# Side-chain swaps in a minibinder against TraN

A surface that mixes exposed hydrophobic side chains, carboxylates and open backbone poses an awkward chemical problem. A binder must cover the greasy parts while compensating any polar group that it takes away from water. Such a site, on the conjugative transposon protein TraN from Flavobacteriaceae, was the target of a 91-residue helical minibinder. All structures and binding effects described here were computed, not measured.

Target sequence: MKKYVLASFIVLGSLSINAQDDVNASATLKVGDVIEIGNPSTSKYKHIKFPRANFIIKRNGVADYKSALGEEVVVTEVEMLKEGDTRISVKRKDGRRFFNTVSNVSISLEKAIEANEIKI

Starting binder: FFREGLEEMRKISGGSSFHLSQLFIVLYARMKRPDASLTSRQARAFAREYKKAARSRKARRRVIRVLRRLARRGSPAFRRFVREIIRLIEQ

Predicted structure:
């Protein structure tokens, strides 16, 4: 089928749509993937191992754990634990430290997803 | 259901129990996210990885049974997405 007017329009639209829709096309969680921090299941995150409040304050940070909501993070390590549970390490996508403290934090993947503490 | 599906994926023989577990975890996370992108390209990516992780016909049938149960718990859009994954696994 020859759609010379339609073909020109379709080509431009296809390029734009693919770029937006493919940001996280991976079927597995691997090093380099970007994920999002969701709502804490308690007053702080139960399954994301952020530093303790006194350490954050000592480092001139603000211990407001809810401020992590919506933060994009990059997976730096994926590890299977001995009972088959998955631990991941993440860093902030913007290159900053978590609460002016550490570059990486540990996440109990399965529990964090179940508790809505991360979004993939 | 999540723990039971995850356990079944871990027990499927074929040497890739961790890989199957990861695929299920990510797919489950997509079901729970109402703003999740569910594209044909993503369905092809899942199917490719499931075929790598479940190389035997027996293992693929077991995977498909778990995926059908997961699909029933999701939205109509999610069910359509998982049906496409299943179709591609069966190719």
């Amino acid at each position: 089928m020859k759609k010379y007017v339609l073909a020109s329009f379709i080509v431009l639209g296809s390029l734009s749509i693919n770029a937006q829709d493919d940001v996280n096309a991976s079927a597995t969680l691997k090093v380099g993937d970007v994920i999002e921090i969701g709502n804490p299941s308690t007053s702080k995150y139960k399954h994301i191992k952020f530093p303790r409040a006194n350490f954050i304050i000592k480092r001139n940070g603000v211990a407001d754990y809810k401020s992590a909501l919506g933060e994009e993070v990059v997976v730096t390590e994926v590890e299977m634990l001995k009972e088959g549970d998955t631990r991941i390490s993440v860093k902030r996508k913007d290159g900053r430290r978590f609460f002016n403290t550490v570059s990486n934090v540990s996440i109990s993947l399965e529990k964090a997803i179940e508790a809505n503490e991360i979004k993939i | 259901f999540f723990r039971e599906g995850l356990e079944e994926m871990r027990k499927i023989s074929g040497g890739s129990s961790f890989h199957l577990s990861q695929l299920f975890i990510v797919l489950y996370a997509r079901m729970k996210r109402p703003d999740a992108s569910l594209t044909s390209r993503q369905a092809r990516a899942f199917a490719r990885e499931y075929k790598k992780a479940a190389r035997s016909r027996k293992a693929r049938r077991r995977v498909i049974r778990v995926l059908r149960r997961l699909a029933r718990r999701g939205s109509p859009a999610f069910r359509r997405f998982v049906r496409e994954i299943i179709r591609l696994i069966e190719q």

Each mutant was built from, and compared with, the best design up to that point, called the parent sequence. Swaps always refer to the binder.

## R3K, R10L and K32Y

Combining R3K, R10L and K32Y made the modelled interaction far weaker, with no reliable placement on the target. In the parent sequence, helix 1 had formed salt bridges from Arg3 to TraN's Glu114 and from Arg10 to its Asp85 and Glu110. Lys32, in helix 2, had hydrogen-bonded to target Asn116 and the backbone of Ile113 and Glu114. Losing positive charges beside this acidic surface was a plausible cause, though no swap was isolated.

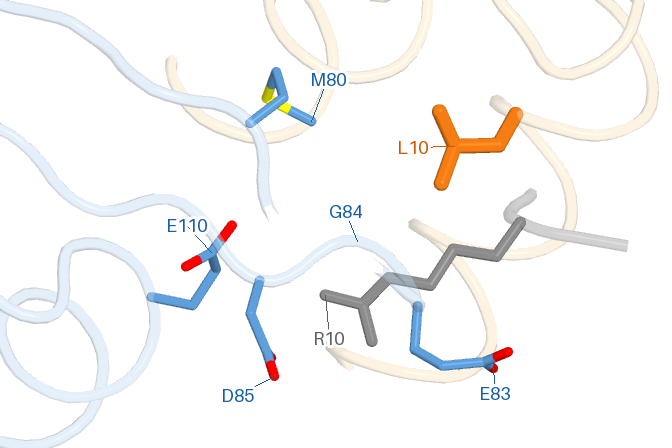
R10L near target Gly84, Asp85 and Glu110, with the old side chain gray, the new one orange and target residues blue. The close-ups each come from a single predicted structure, whose polar contacts are dashed; a bond that most other predictions lack is treated as absent in the text.

## L23I

L23I strengthened the modelled interaction and became the parent sequence. Leu23, in helix 2, had rested against TraN's Ala27 and Thr28, whereas isoleucine, which branches closer to the backbone, only grazed them. Binder Arg33 also lost its hydrogen bond to the target's Ile120 backbone, and Arg41 its salt bridge to target Asp22. The contacts did not explain the gain.

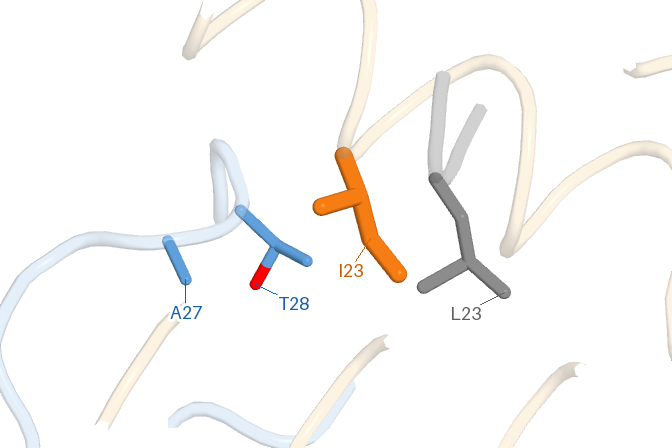
L23I beside target Ala27 and Thr28.

## R10K, F46M and F81A

With R10K, F46M and F81A, the modelled interaction grew stronger again, and all three were carried forward. Lys10 gave up arginine's salt bridges but stayed against TraN's Gly84 and hydrogen-bonded to its Glu83 backbone. Flexible Met46, in helix 3, covered target Ala27 as phenylalanine had, while position 81 made no lasting contact either way. Helix 2 gained packing, Phe18 with target Gly84 and Gln22 with target Thr28 and Met80, although Val26 and Glu49 drew away from target Ala27. That resettling may have helped, but the credit belonged to the set.

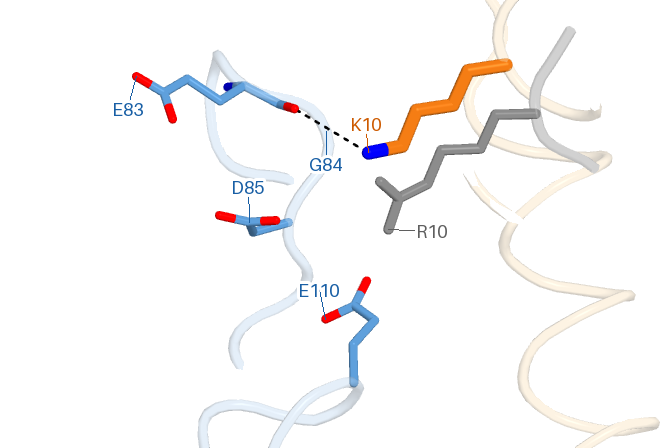
R10K among target Glu83, Gly84, Asp85 and Glu110.

## Y28F, R30Y and E49F

The modelled interaction became much weaker with Y28F, R30Y and E49F, and the complex could not be predicted with confidence. In helix 2, Tyr28 had leaned on TraN's Ile113, and Arg30 had lain against its terminal Ile120, hydrogen-bonding to the backbone. Glu49, in helix 3, had only brushed target Ala27. Trading a flexible, charged donor at position 30 for a rigid ring was one possible cost.

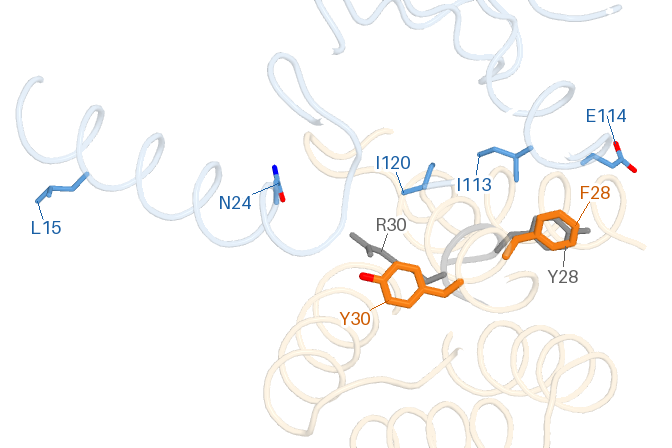
Y28F and R30Y near target Ile113, Glu114 and Ile120.

## Q22N

On its own, Q22N weakened the modelled interaction. From helix 2, Gln22 had touched TraN's Thr28 and Met80 and hydrogen-bonded to its Thr86. Asparagine has the same amide on a chain one carbon shorter. It kept Thr28, lost the other partners and bonded to the target's Leu29 backbone instead. New contacts elsewhere did not compensate, suggesting that the amide's reach mattered.

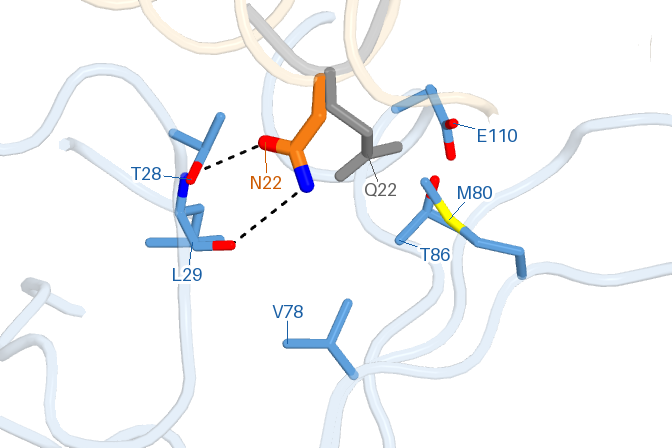
Q22N with target Thr28, Leu29, Met80 and Thr86.

## D35E, M46F and A81E

D35E, M46F and A81E together left the modelled interaction far weaker and the binder's position uncertain. Loop residue Asp35 and helix 5 residue Ala81 had made no lasting target contact, and Met46 had covered TraN's Ala27. Earlier designs had accommodated Phe46, so the contacts offered little explanation. Glutamate at the once hydrophobic position 81 might have disturbed the binder's own fold.

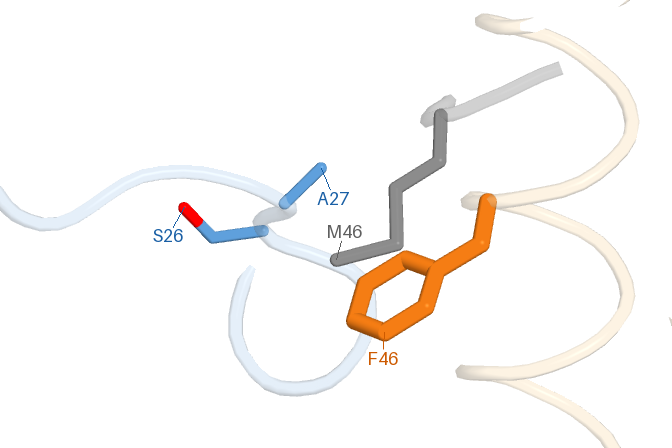
M46F beside target Ser26 and Ala27.

## V26I, R30L and S40D

A large drop in the modelled interaction followed V26I, R30L and S40D. Ile26 kept valine's contact with TraN's Thr28 and added its Leu29, while position 40 stayed off the target. Leucine cannot donate a side-chain hydrogen bond, and Leu30 lost arginine's hold on target Ile120 entirely. The links from binder Gln22 to target Thr86 and binder Arg33 to target Glu36 also disappeared. These polar losses may have outweighed the added packing.

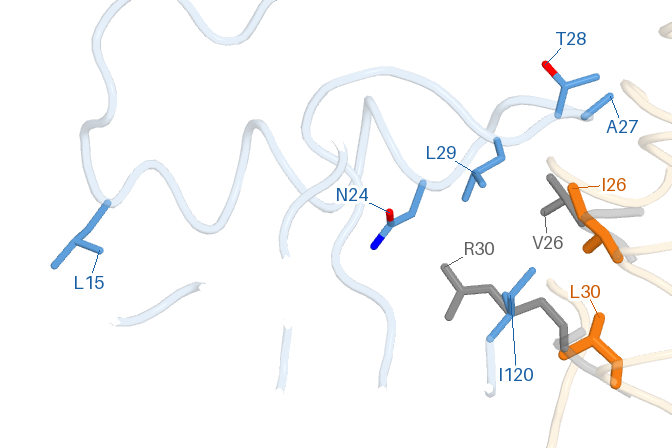
V26I and R30L near target Thr28, Leu29 and Ile120.

## I25L, R33K and P34R

The mutant carrying I25L, R33K and P34R had a weaker modelled interaction. Leu25, in helix 2, kept isoleucine's contacts with TraN's Leu109 and Glu110 and added its Ile113. In the following loop, Arg33 had formed a salt bridge with target Glu36 and touched Lys119, but lysine turned to target Ile120 and its backbone. Position 34 made no lasting contact with either side chain. The lost bridge, or a loop loosened without proline, could have been responsible.

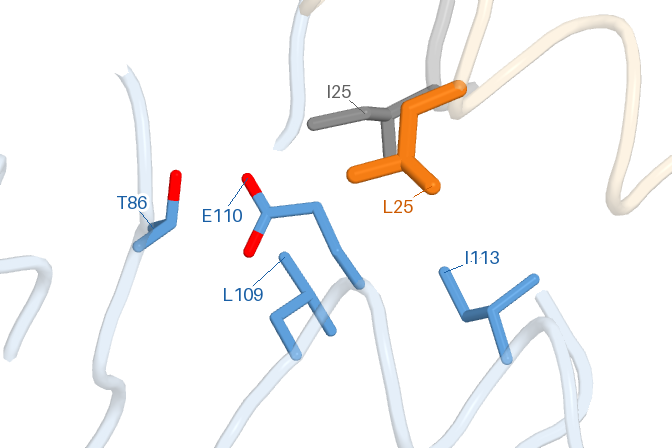
I25L against target Leu109, Glu110 and Ile113.

## Q22R, I23L and I25L

Q22R, I23L and I25L sharply weakened the modelled interaction. Arg22 still touched TraN's Met80 but lost its Thr28 and the hydrogen bond to its Thr86. Leu23 met target Ala27 as isoleucine had, and Leu25 again reached target Ile113. Binder Arg30 also lost its bond to the target backbone. Arginine may have fitted poorly where a neutral amide had served, although this mutant also undid the helpful L23I.

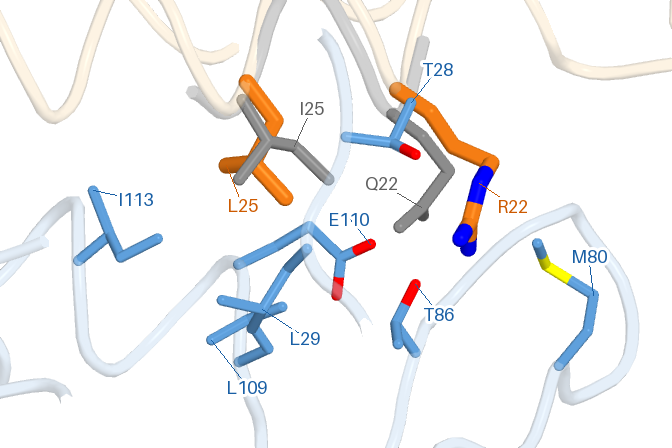
Q22R and I25L near target Met80, Thr86, Leu109 and Ile113.

## E90R

E90R left the modelled interaction essentially unchanged, and the parent sequence was retained. Near the end of helix 5, neither glutamate nor arginine made lasting contact with TraN. Adding positive charge away from the interface apparently offered little, even against an acidic site.

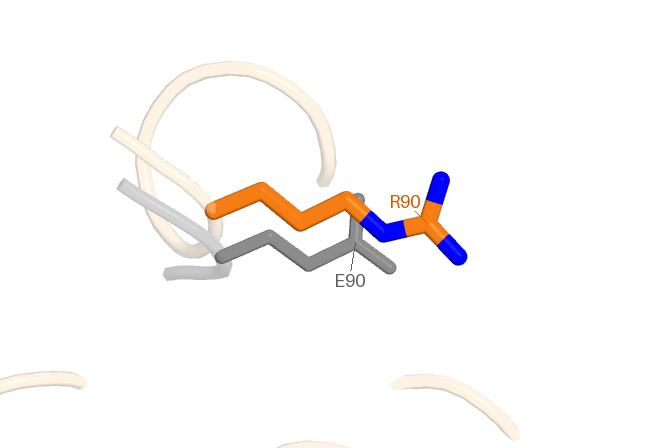
E90R, with no target residue close enough to be drawn.

## F18R, A29I and R33F

Under F18R, A29I and R33F, the modelled interaction was much weaker and the binder took up a different pose. Phe18, in helix 2, had covered TraN's Met80 and Gly84, but arginine held neither. Ile29 kept alanine's contacts with target Ile113 and Ile120 and added target Leu29. Phe33 could not replace the salt bridge to target Glu36 and lay against the target's Leu29, Asp33 and Ile120. These new contacts probably reflected displacement more than a better fit.

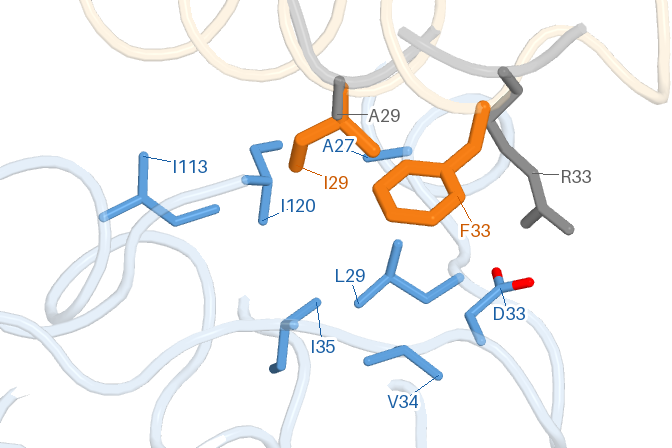
R33F and A29I near target Leu29, Asp33, Ile113 and Ile120.

## Q22E, T39A and E49I

After Q22E, T39A and E49I, the modelled interaction was far weaker and no dependable arrangement emerged. Binder Thr39 and Glu49 had only skimmed TraN's Asn24 and Ala27, respectively, making Gln22 the likeliest loss. Glutamate matches glutamine's length but lacks its hydrogen-bond donor, and it would have brought a negative charge near target Thr86 and Glu110.

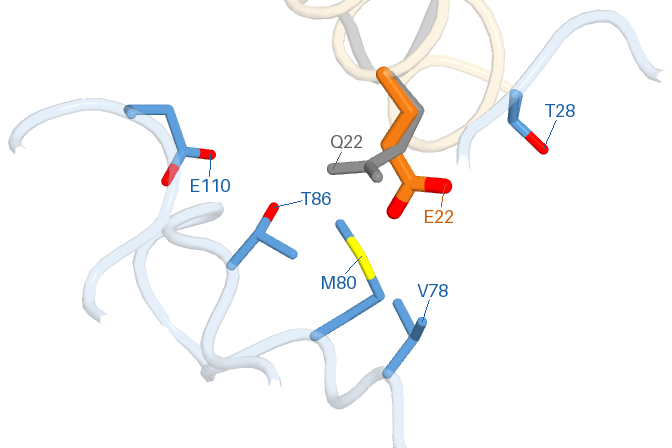
Q22E near target Thr28, Met80, Thr86 and Glu110.

## A29F, K32N and T39V

The swaps A29F, K32N and T39V greatly weakened the modelled interaction, leaving the docking unresolved. Ala29 had nestled against TraN's Ile113 and Ile120, where a phenyl ring might not fit. Asparagine was probably too short to reproduce Lys32's hydrogen bonds to target Asn116 and the nearby backbone. Loop residue Thr39 had contributed little contact.

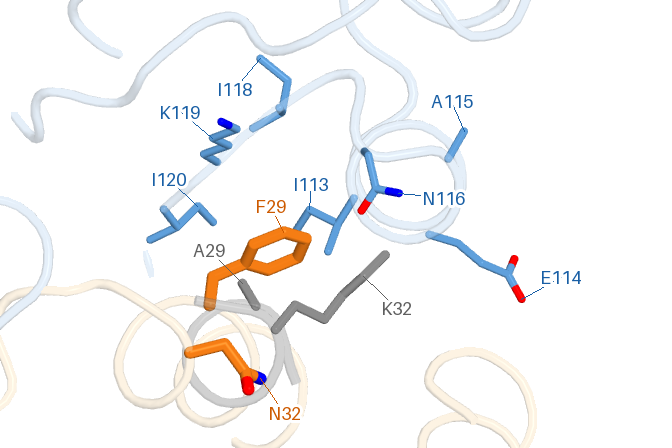
K32N and A29F beside target Ile113, Glu114, Asn116 and Ile120.

## A29E

A29E alone was enough to make the modelled interaction far weaker. Glutamate still touched TraN's Ile113 and Ile120 and even hydrogen-bonded to the latter's backbone, but the binder shifted. Its Lys32 lost the bond to the target's Ile113 backbone, while Phe18 left target Gly84 and Gln22 left target Met80. Together with the isoleucine and phenylalanine mutants, this suggested that position 29 had little spare room. Charge between hydrophobic side chains may have added to the cost.

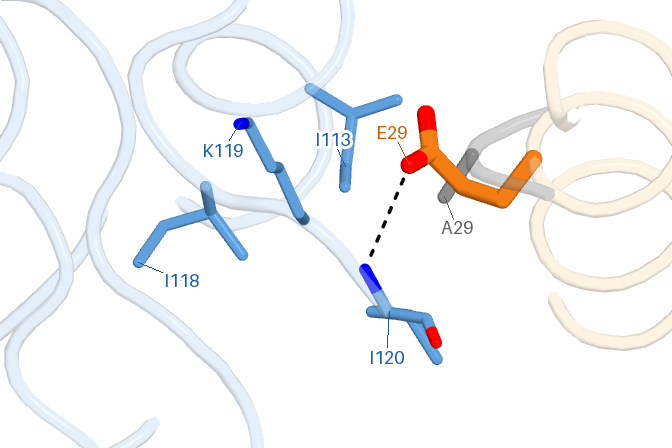
A29E near target Ile113 and Ile120.

## I25E, D35N and R41Y

I25E, D35N and R41Y produced a much weaker modelled interaction, without a trustworthy docked structure. Ile25 had sat against TraN's Leu109 and Glu110, so glutamate would have put a carboxylate beside both a hydrophobic group and a like charge. Tyrosine could not sustain the salt bridge from Arg41, in helix 3, to target Asp22. Either change could have hurt, whereas Asp35 had no lasting contact to lose.

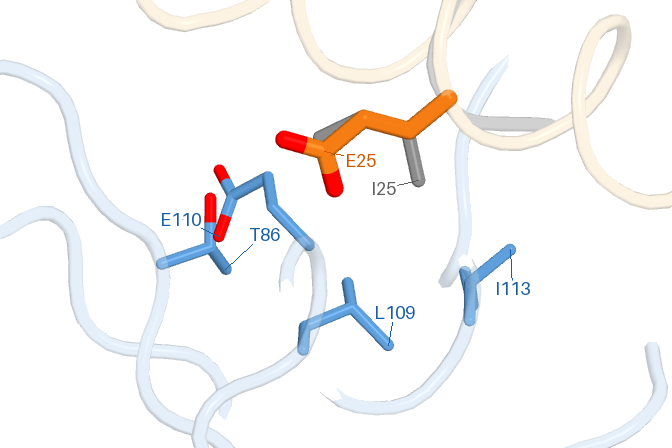
I25E facing target Leu109, Glu110 and Ile113.

## A45F

The single swap A45F weakened the modelled interaction severely. Ala45, in helix 3, had lightly touched TraN's Ala25 and Ala27, and phenylalanine made firmer contact with its Asn24 and Ala27. However, the binder moved, separating Phe18, Gln22 and Ile23 from target Gly84, Met80 and Ala27, respectively. The ring seemed to act as a wedge, showing that a light contact need not mean room for more bulk.

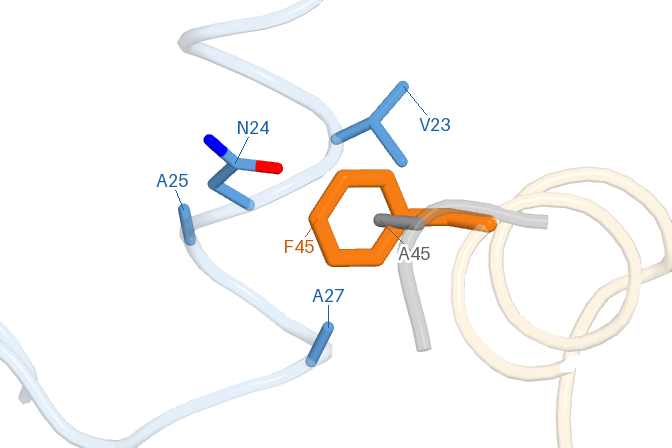
A45F beside target Asn24, Ala25 and Ala27.

## E7R, L38P and E90Q

With E7R, L38P and E90Q, the modelled interaction got stronger, and this mutant became the parent sequence. These positions, in helix 1, a loop and helix 5, made no lasting target contact before or after. Elsewhere, binder Lys10 gained a salt bridge to TraN's Asp85, Val26 regained target Ala27, and Arg30 moved its hydrogen bond from the target's Ile120 backbone to that of Ser26. Gln22 and Ile23 lost some packing. The benefit was presumably indirect, perhaps from a stiffer loop or altered charge.

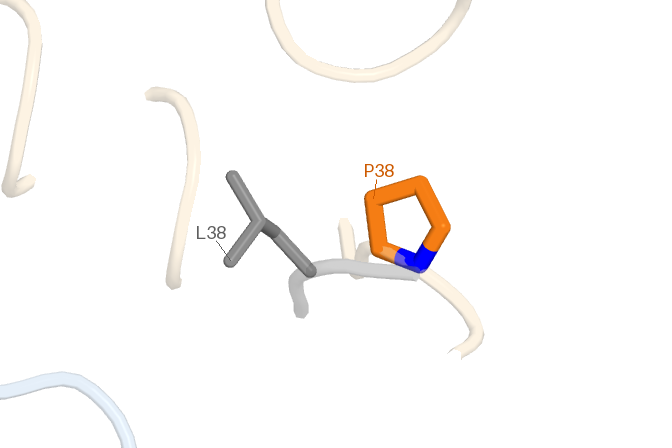
L38P, with no target residue near enough to show.

## L20I, V26F and M46F

The modelled interaction fell steeply with L20I, V26F and M46F, and the pose shifted. Position 20, in helix 2, remained off the target. Phe26 kept TraN's Thr28 but lost its Ala27, as did Phe46 and Glu49. Binder Ala29 also parted from target Ile113, and Arg30 from the target's Ser26 backbone. Two rings around a small alanine may have crowded this patch.

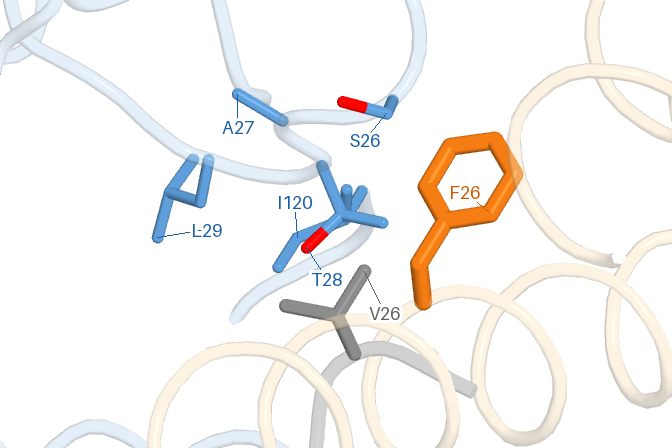
V26F near target Ser26, Ala27 and Thr28.

## F18M, R41K and E49Q

F18M, R41K and E49Q gave a weaker modelled interaction. Met18 kept phenylalanine's contact with TraN's Met80 and added its Gly84, while Gln49 loosened from target Ala27. Arg41 had formed salt bridges with target Asp21 and Asp22, but lysine kept only the contact with target Ala25. Binder Lys10 lost its bridge to target Asp85 too. Arginine's broad guanidinium group may have suited the adjacent carboxylates better than a single amine.

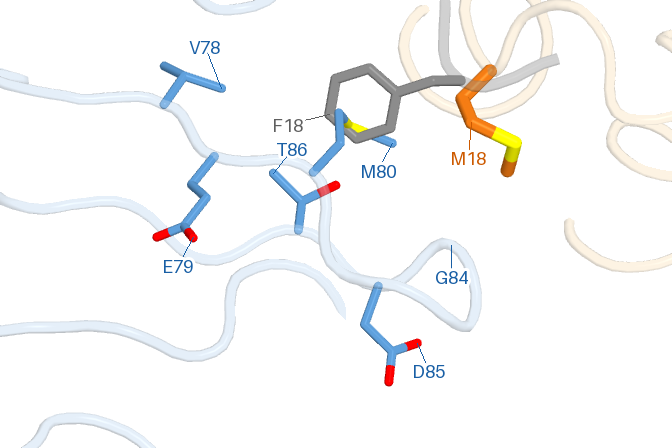
F18M beside target Met80 and Gly84.

## What this target wants from a binder

The best design carried E7R, R10K, L23I, L38P, F46M, F81A and E90Q. Its modelled interaction was far stronger than that of the starting binder, and its interface was predicted with confidence.

Final binder: FFREGLREMKKISGGSSFHLSQIFIVLYARMKRPDASPTSRQARAMAREYKKAARSRKARRRVIRVLRRLARRGSPAFRRAVREIIRLIQQ

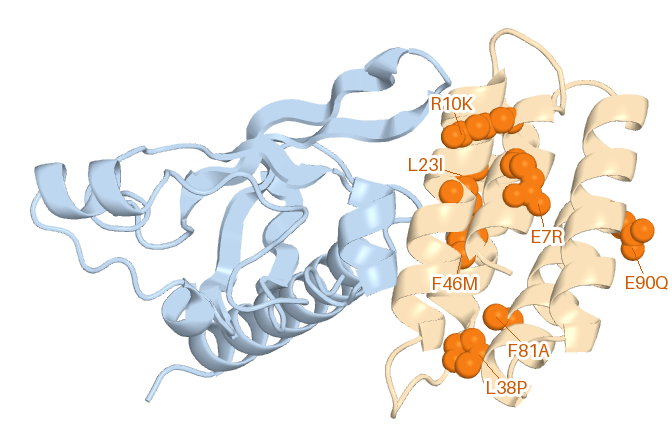
The final complex, with TraN pale blue, the binder pale orange and the side chains that differ from the start as orange spheres.

The predictions favored a closely fitted hydrophobic center on binder helix 2. Phe18 covered target Met80, Val26 met target Ala27 and Thr28, and Ile25, Tyr28 and Ala29 lay along the target's Leu109, Glu110, Ile113 and Ile120. Binder Phe2 and Leu6 added packing around target Glu110, and Met46 and Glu49 around target Ala27. Single swaps gave the clearest preferences: isoleucine at binder position 23, glutamine reaching target Thr86 from position 22, and small alanines at 29 and 45.

Around that center, the predictions favored long, positive side chains, though this evidence came from combined swaps. Binder Arg3, Lys10, Arg33 and Arg41 paired with target Glu114, Asp85, Glu36 and the Asp21–Asp22 pair, respectively, while Arg30 and Lys32 hydrogen-bonded to target backbone. The changes to avoid were extra bulk at close-fitting positions, carboxylates at 22, 25 or 29, and removal of these charged partners.